The starting design is an antibody Fv whose heavy and light chains sit together on the strands and loops of a T9SS type A sorting domain-containing protein from Formosa undariae. Every structure and outcome here is computed, with no binding measured.

Target: PVPAKNTLNIKGITKDTTVQIYNITGALVQSTAIRVNAAAIDTSSLNSGIYFIKIENTVKKFVINK

Starting design: VH: QVQLQESGPGLVKPSETLSLTCTVSGGSLSGDYAFWGWIRQPPGKGLEWIGSISYEGWAMYNPSLKSRVTISVDTSKNQFSLKMNSMTAADTAVYYCARFTGSYSASSGTLQANPDTYWGQGTLVTVSS VL: QSALTQPPSVSGAPGQRVAISCTGSSANIGAGNAVHWYQQLPRTAPKLLIYGTSNRPSGVPDRFSGSQSGTSASLVITGLQPEDEADYFCQSVDNSLKGMVFGTGTKVTVL

Modelled complex:
């Protein structure tokens, strides 16, 4: 997985939905509305670190490295 | 079965830096959902989270302590460490290292707690002249 | 003091039921974040007792149970035993602090 900086690339968004991003402790650090077929999420407000993104019923780990 | 052991000095002079190491045995620091924490408990009082670190080296800190705390990891020694600057008598406490696990359930697609939480035995650190 | 609030002490006779409350805020328990419970015997490290609000790890008797509603959680001990005399701490995650928060602790005394 390639570390992100200010955007995280995504795919498979089948409907307008809300994305939740959590830090390593499980705290919710970002909640963002996205539209069907969105290709990216703005992560510019996140510091470098490890995060978990929840989209619909899927959770994936990603890294911000600025 | 994972075991954790704290090591370091039991006495620190005021204004000096505390340096503690946690040695992990019976398992590896690596793990997608594991994070390695430092927690302290002043005598007769409750638990305070100091901070946590992933095996990749990404740390999160309690905001009230962040300005004087550094947590680091040495994967070659299977250890992680705590440095805390500017110690005062109020920092006298038992210091614990611990392994915490968040887990991802592919079947439910949710981040959820995991019973694999392990604590070290703790080490008393007294701050005194 | 970003802590979850617990009563300082509760007591009961052997065989009785005691309950320990853990009160948080909209940033932690009220946000739906799970509550974990630890038992701490004198001069020992905390031991995980309940995780994910209501789940018991292997080896924890079923007389221990947990629940969560609104901004609060509860640990219930039924059939109180002398060995249950200990300190009990709740723990959750606080979204404002972006980290772990612990409860203030409750001493359970068996009469």
């Amino acid at each position: 997985p390639v570390p992100a900086k200010n955007t995280l690339n995504i795919k498979g968004i089948t409907k307008d939905t809300t994305v939740q991003i959590y830090n390593i402790t499980g705290a919710l650090v970002q909640s963002t509305a996205i539209r069907v077929n969105a290709a990216a999420i703005d992560t510019s407000s996140l510091n470098s670190g490890i995060y978990f993104i929840k989209i619909e019923n899927t959770v994936k780990k990603f890294v911000i490295n600025k | 079965q994972v075991q954790l052991q704290e090591s370091g000095p039991g006495l620190v002079k005021p204004s000096e830096t505390l340096s503690l190491t946690c040695t992990v045995s019976g398992g590896s620091l690596s793990g997608d959902y594991a994070f390695w924490g430092w927690i302290r408990q002043p005598p007769g009082k409750g638990l305070e989270w100091i901070g946590s670190i992933s095996y990749e080296g990404w740390a999160m800190y309690n905001p009230s302590l962040k300005s004087r705390v550094t947590i680091s990891v040495d994967t070659s020694k299977n250890q992680f460490s705590l440095k805390m600057n500017s110690m005062t008598a109020a920092d006298t406490a038992v210091y614990y290292c611990a392994r915490f696990t968040g887990s991802y359930s592919a079947s439910s697609g949710t981040l959820q707690a995991n019973p694999d939480t392990y604590w070290g035995q703790g080490t008393l650190v007294t701050v005194s002249s | 003091q970003s802590a979850l609030t617990q009563p300082p002490s509760v007591s009961g006779a052997p065989g009785q039921r005691v309950a320990i409350s853990c009160t948080g805020s909209s940033a932690n328990i009220g946000a739906g974040n799970a509550v974990h419970w630890y038992q701490q015997l004198p001069r020992t490290a905390p031991k995980l007792l309940i995780y994910g609000t209501s789940n018991r790890p292997s080896g924890v008797p079923d007389r221990f149970s947990g629940s969560q509603s609104g901004t609060s959680a509860s640990l219930v001990i039924t059939g109180l035993q002398p060995e249950d005399e200990a300190d009990y701490f709740c723990q959750s995650v606080d979204n404002s602090l972006k980290g772990m928060v612990f409860g203030t602790g409750t001493k359970v005394t068996v009469l």

Numbering runs sequentially along each chain. The heavy chain covers target Ile24, Ile50, Phe52 and Val59, and its Asp32 and Glu56 form salt bridges with target Lys61. Light CDR-L3 lies along the target between Asn23 and Val29. This is our first baseline.

Heavy Ser108 to Asn and Leu111 to Ile: keep or toss? Both are in CDR-H3, where Ser108 has no lasting contact and Leu111 grazes target Gly26.

Prediction: Toss; binding worsens sharply. No reliable pose emerges. Such faint contacts don't explain the loss, though branching nearer the backbone at 111 might disturb the loop.

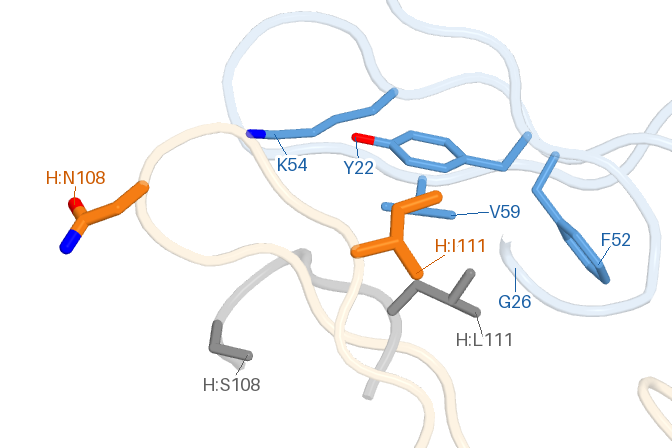
Heavy Ser108 to Asn and Leu111 to Ile near target Tyr22, Gly26 and Phe52, with old side chains gray, new ones orange and target residues blue. Dashes in these pictures mark polar contacts in a single prediction; the text goes by what most predictions agree on, which may be fewer bonds.

Are heavy Tyr33 to Ser and Trp58 to Phe worth making? Tyr33, in CDR-H1, rests on target Phe52. Trp58, in CDR-H2, spreads over target Ser48, Gly49, Ile50, Val63 and Asn65.

Prediction: Probably not; binding falls steeply. The model cannot place the antibody with confidence. Shrinking both aromatic side chains plausibly removes too much packing surface.

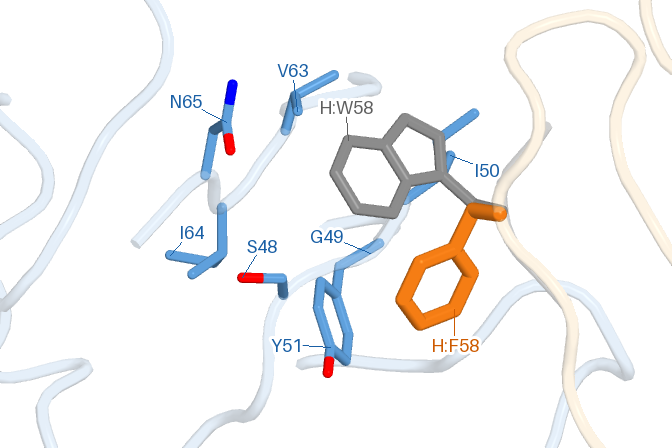
Heavy Trp58 to Phe, overlaid on the baseline pose, by target Gly49, Ile50 and Val63.

Do heavy Tyr104 to His and light Asn95 to Ile weaken or strengthen binding? Tyr104, in CDR-H3, leans on target Val59. Asn95 touches target Leu28 and hydrogen bonds to its backbone.

Prediction: They weaken it greatly, leaving the pose uncertain. Isoleucine's side chain cannot hydrogen bond, and histidine is a more polar partner for valine. Either could be responsible.

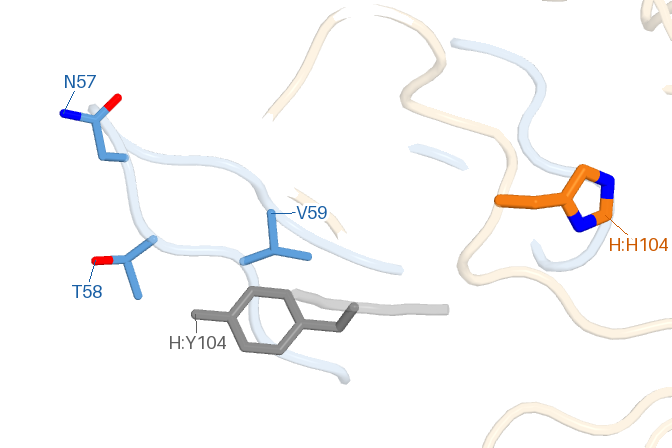
Heavy Tyr104 to His, overlaid on the baseline pose, by target Asn57, Thr58 and Val59.

Is a candidate with heavy Tyr104 to Asp and light Asn95 to His worse than the baseline? The same contacts, with target Val59 and Leu28, are in play.

Prediction: Yes, much worse, with no dependable pose. Aspartate brings charge to a hydrophobic contact, and histidine may not match asparagine's hydrogen bond geometry.

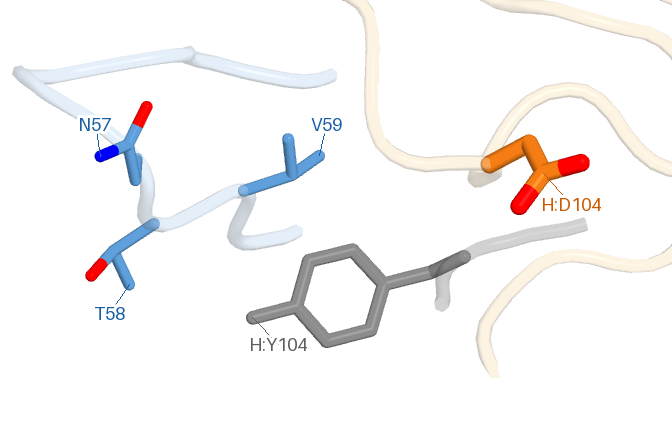
Heavy Tyr104 to Asp near target Asn57, Thr58 and Val59.

Would you call heavy Tyr104 to Trp with Ser108 to Leu a gain or a loss? Tyr104 lies against target Val59, while Ser108 has no regular partner.

Prediction: Seemingly a gain, and both substitutions enter the baseline. Trp104 keeps Val59 and reaches target Tyr22 and Lys54, whereas Leu108 finds no lasting contact. The broader ring is the likelier cause, though it is not tested alone.

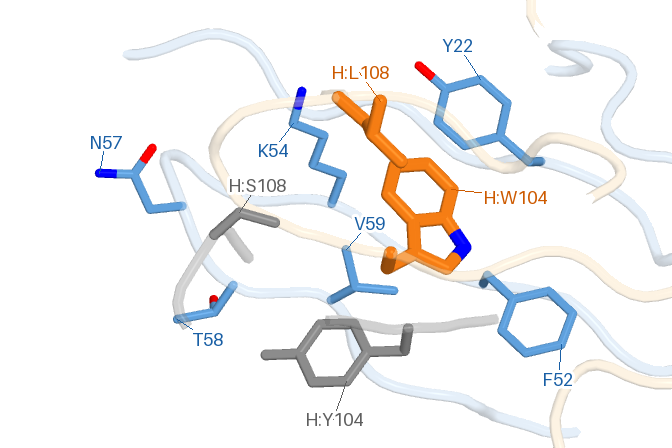
Heavy Tyr104 to Trp and Ser108 to Leu with target Tyr22, Lys54 and Val59.

Heavy Asp32 to Glu and light Lys98 to His: keep or toss? Asp32 presses against target Lys61 and pairs with its charge. Lys98 touches target Val29 and makes a backbone hydrogen bond to Asn23.

Prediction: Either; binding is about the same, so the baseline stands. Glu32 loses the salt bridge, and heavy Trp104 trades target Lys54 for Phe52. His98 preserves lysine's contacts, probably because a backbone bond depends little on the side chain.

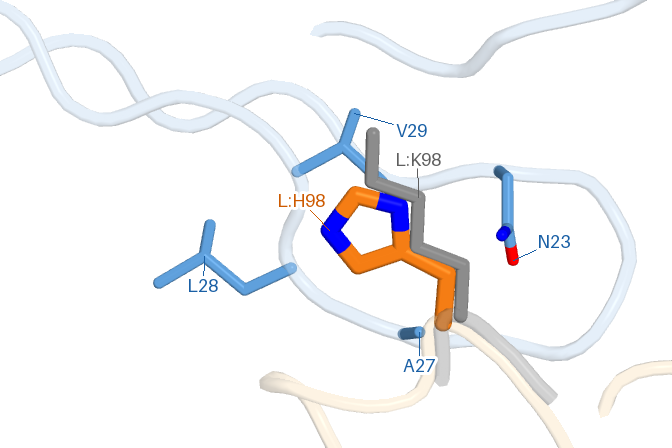
Light Lys98 to His beside target Asn23 and Val29.

What about heavy Phe35 to His with light Val93 to Glu: worth it? Phe35, in CDR-H1, covers target Ile24 and Thr25, and Val93 meets target Ala27.

Prediction: Probably not; binding drops. His35 holds the same contacts, Glu93 shifts to target Gly26, and heavy Trp104 loses target Lys54. Both substitutions add polarity against a largely nonpolar loop, which may cost more in shed water than it repays.

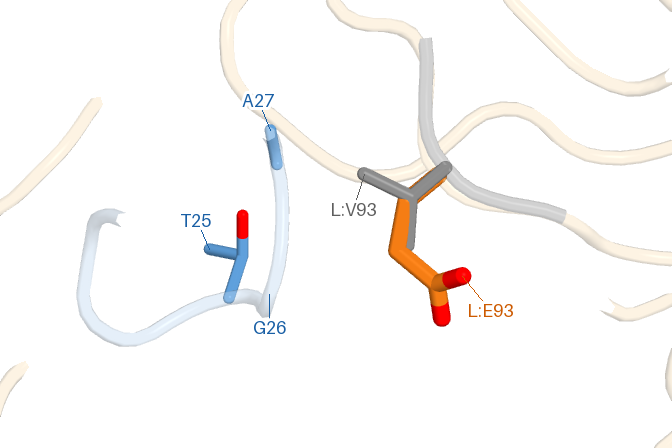
Light Val93 to Glu by target Thr25, Gly26 and Ala27.

Do heavy Tyr33 to Lys and Glu56 to Lys strengthen or weaken binding? Tyr33 contacts target Phe52. Glu56, in CDR-H2, touches target Ile50 and forms a salt bridge with Lys61.

Prediction: They weaken it severely, and no convincing pose remains. The likely trouble is positive charge facing Lys61, together with losing the ring against Phe52.

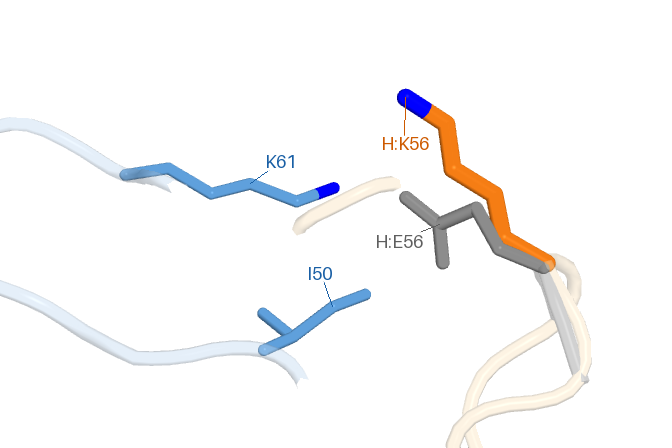
Heavy Glu56 to Lys, overlaid on the baseline pose, near target Ile50 and Lys61.

Is heavy Ser54 to Pro with Trp58 to Tyr worse than the baseline? Ser54 only brushes target Ile24 and Ile50, while Trp58 spans the patch around Gly49 and Val63.

Prediction: Yes, far worse, without a settled pose. Proline restricts the backbone and removes its amide hydrogen, so it may distort CDR-H2, but this pair cannot separate the effects.

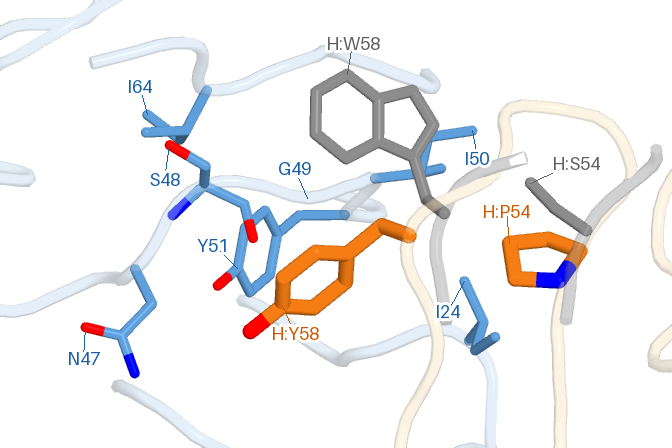
Heavy Ser54 to Pro and Trp58 to Tyr, overlaid on the baseline pose, by target Ile24, Gly49 and Ile50.

Do heavy Tyr55 to Phe and light Asp94 to Pro amount to a gain or a loss? Tyr55 skims target Lys61, and Asp94 skims target Ala27.

Prediction: Seemingly a large loss, with the placement unclear. Those slight contacts offer little explanation. Proline might reshape CDR-L3 between light Val93 and Asn95, which both touch the target.

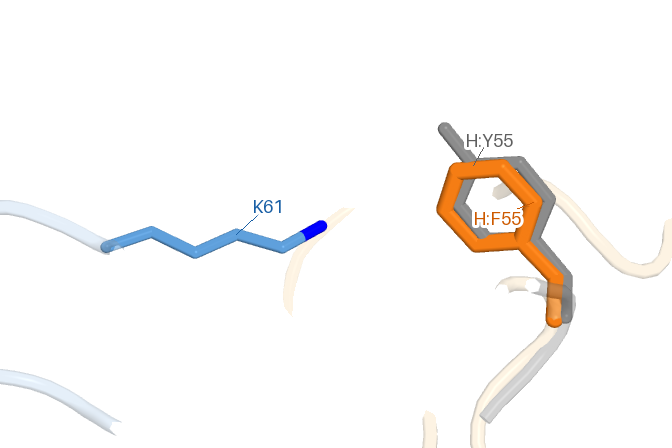
Heavy Tyr55 to Phe, overlaid on the baseline pose, near target Lys61.

Heavy Gly109 to Asn and light Lys98 to Tyr: keep or toss? Gly109, in CDR-H3, makes a backbone hydrogen bond to target Lys54. Lys98 engages target Asn23 and Val29.

Prediction: Toss; binding is much poorer. Yet Asn109 hydrogen bonds to target Tyr22 and Lys54, and Tyr98 retains its contacts while adding a backbone bond to Thr25. The contacts don't account for the result; perhaps the loop needs glycine's flexibility.

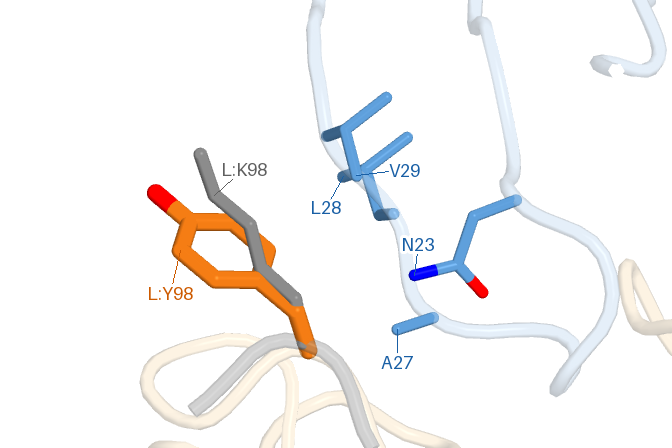
Light Lys98 to Tyr beside target Asn23, Ala27 and Val29.

Is it worth changing heavy Ile53 to Leu and Trp58 to Arg? Ile53, in CDR-H2, is just within reach of target Ile24. Trp58 covers the patch including target Ile50 and Val63.

Prediction: Probably not; binding falls a long way, and the pose becomes unreliable. Charged, flexible arginine seems a poor cover for that patch, although Leu53 may contribute.

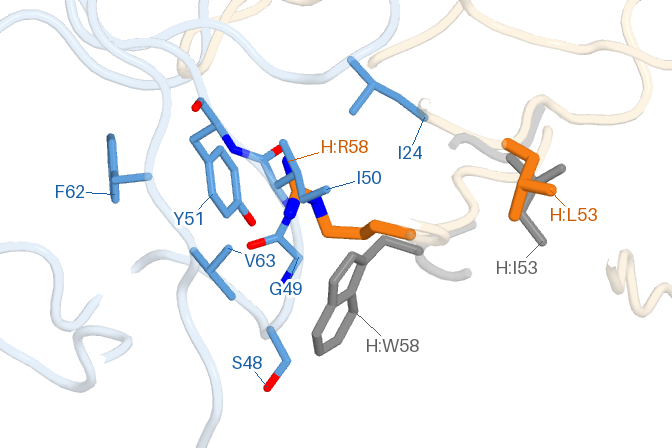
Heavy Ile53 to Leu and Trp58 to Arg, overlaid on the baseline pose, near target Ile24, Ile50 and Val63.

Do heavy Ile53 to Arg and light Gly99 to Tyr weaken or strengthen binding? Ile53 grazes target Ile24, and Gly99, in CDR-L3, grazes target Thr25 and Ala27.

Prediction: They weaken it drastically, with no trustworthy pose. Both add bulk where there may be little room, and arginine could also upset the antibody's own packing.

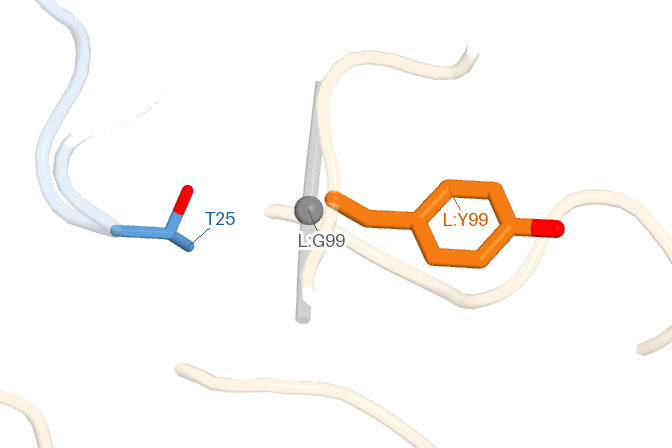
Light Gly99 to Tyr, overlaid on the baseline pose, by target Thr25.

Is heavy Phe35 to Val with Trp58 to Tyr worse than the baseline? Phe35 sits on target Ile24 and Thr25, and Trp58 reaches from target Ser48 across to Asn65.

Prediction: No, it's better, and both substitutions are carried forward. Val35 keeps Ile24, Tyr58 gives up only Asn65, and heavy Trp104 moves from target Lys54 to Phe52. Smaller side chains may let the surfaces settle together. Tyrosine is evidently acceptable here, which casts suspicion on Pro54 in the earlier pairing.

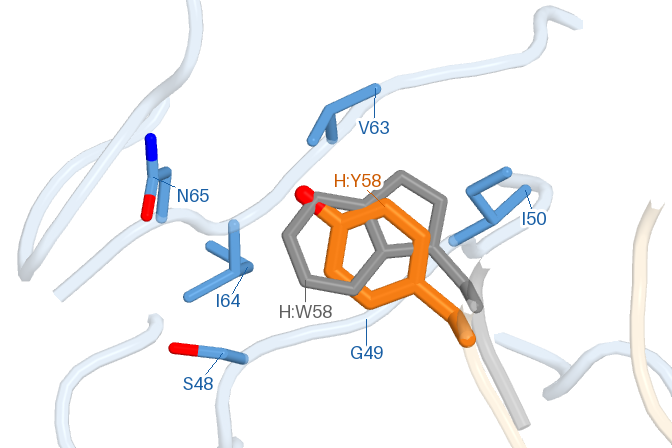
Heavy Trp58 to Tyr against target Ser48, Gly49, Ile50 and Val63.

Would you expect a gain or a loss from heavy Tyr33 to Phe and Gly102 to Leu? Tyr33 rests on target Phe52, while Gly102, in CDR-H3, has no consistent contact.

Prediction: Seemingly a gain, and both join the baseline. Phe33 stays on Phe52, and Leu102 nestles against target Ile24 and Phe52. Heavy Asp32 adds packing and a backbone hydrogen bond with target Lys61, and Trp104 exchanges Phe52 for Tyr22. Leucine plausibly fills a hydrophobic gap, though the credit cannot be divided.

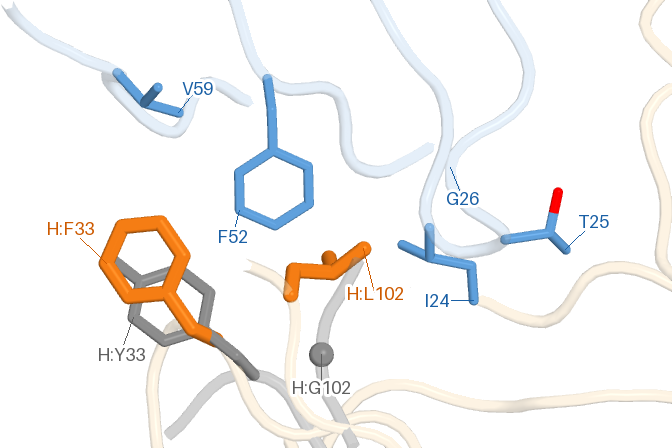
Heavy Tyr33 to Phe and Gly102 to Leu near target Ile24 and Phe52.

That candidate is the best overall, with a confidently modelled interface and far better predicted binding than the start. It carries heavy Phe33, Val35, Tyr58, Leu102, Trp104 and Leu108, with the light chain unchanged.

Final design: VH: QVQLQESGPGLVKPSETLSLTCTVSGGSLSGDFAVWGWIRQPPGKGLEWIGSISYEGYAMYNPSLKSRVTISVDTSKNQFSLKMNSMTAADTAVYYCARFTLSWSASLGTLQANPDTYWGQGTLVTVSS VL: QSALTQPPSVSGAPGQRVAISCTGSSANIGAGNAVHWYQQLPRTAPKLLIYGTSNRPSGVPDRFSGSQSGTSASLVITGLQPEDEADYFCQSVDNSLKGMVFGTGTKVTVL

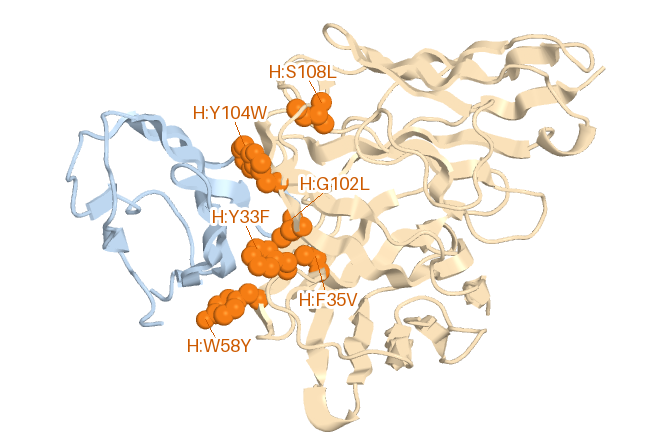
The final complex, with the target pale blue, the binder pale orange and side chains that differ from the start as orange spheres.

What does this target want? The predictions favor hydrophobic cover from the heavy chain: an aromatic ring at 33 on target Phe52, valine at 35 on Ile24, and leucine at 102 touching both. They favor tyrosine at heavy 58 over target Gly49, Ile50 and Val63, and tryptophan at 104 with leucine at 111 around target Tyr22 and Val59. Heavy Trp49 and Met60 cover target Thr25.

Around that core, the preferred design keeps acidic heavy Asp32 and Glu56 facing target Lys61, small nonpolar light Val93 on Ala27, and light Asn95 bonded to the Leu28 backbone. Light 98 bonds through its own backbone and appears to accept lysine or histidine.

Since substitutions come in pairs, individual warnings are tentative. The predictions argue against polar or charged side chains on the hydrophobic patches, positive charge near target Lys61, proline at heavy 54 or light 94, and replacing the glycines at heavy 109 and light 99.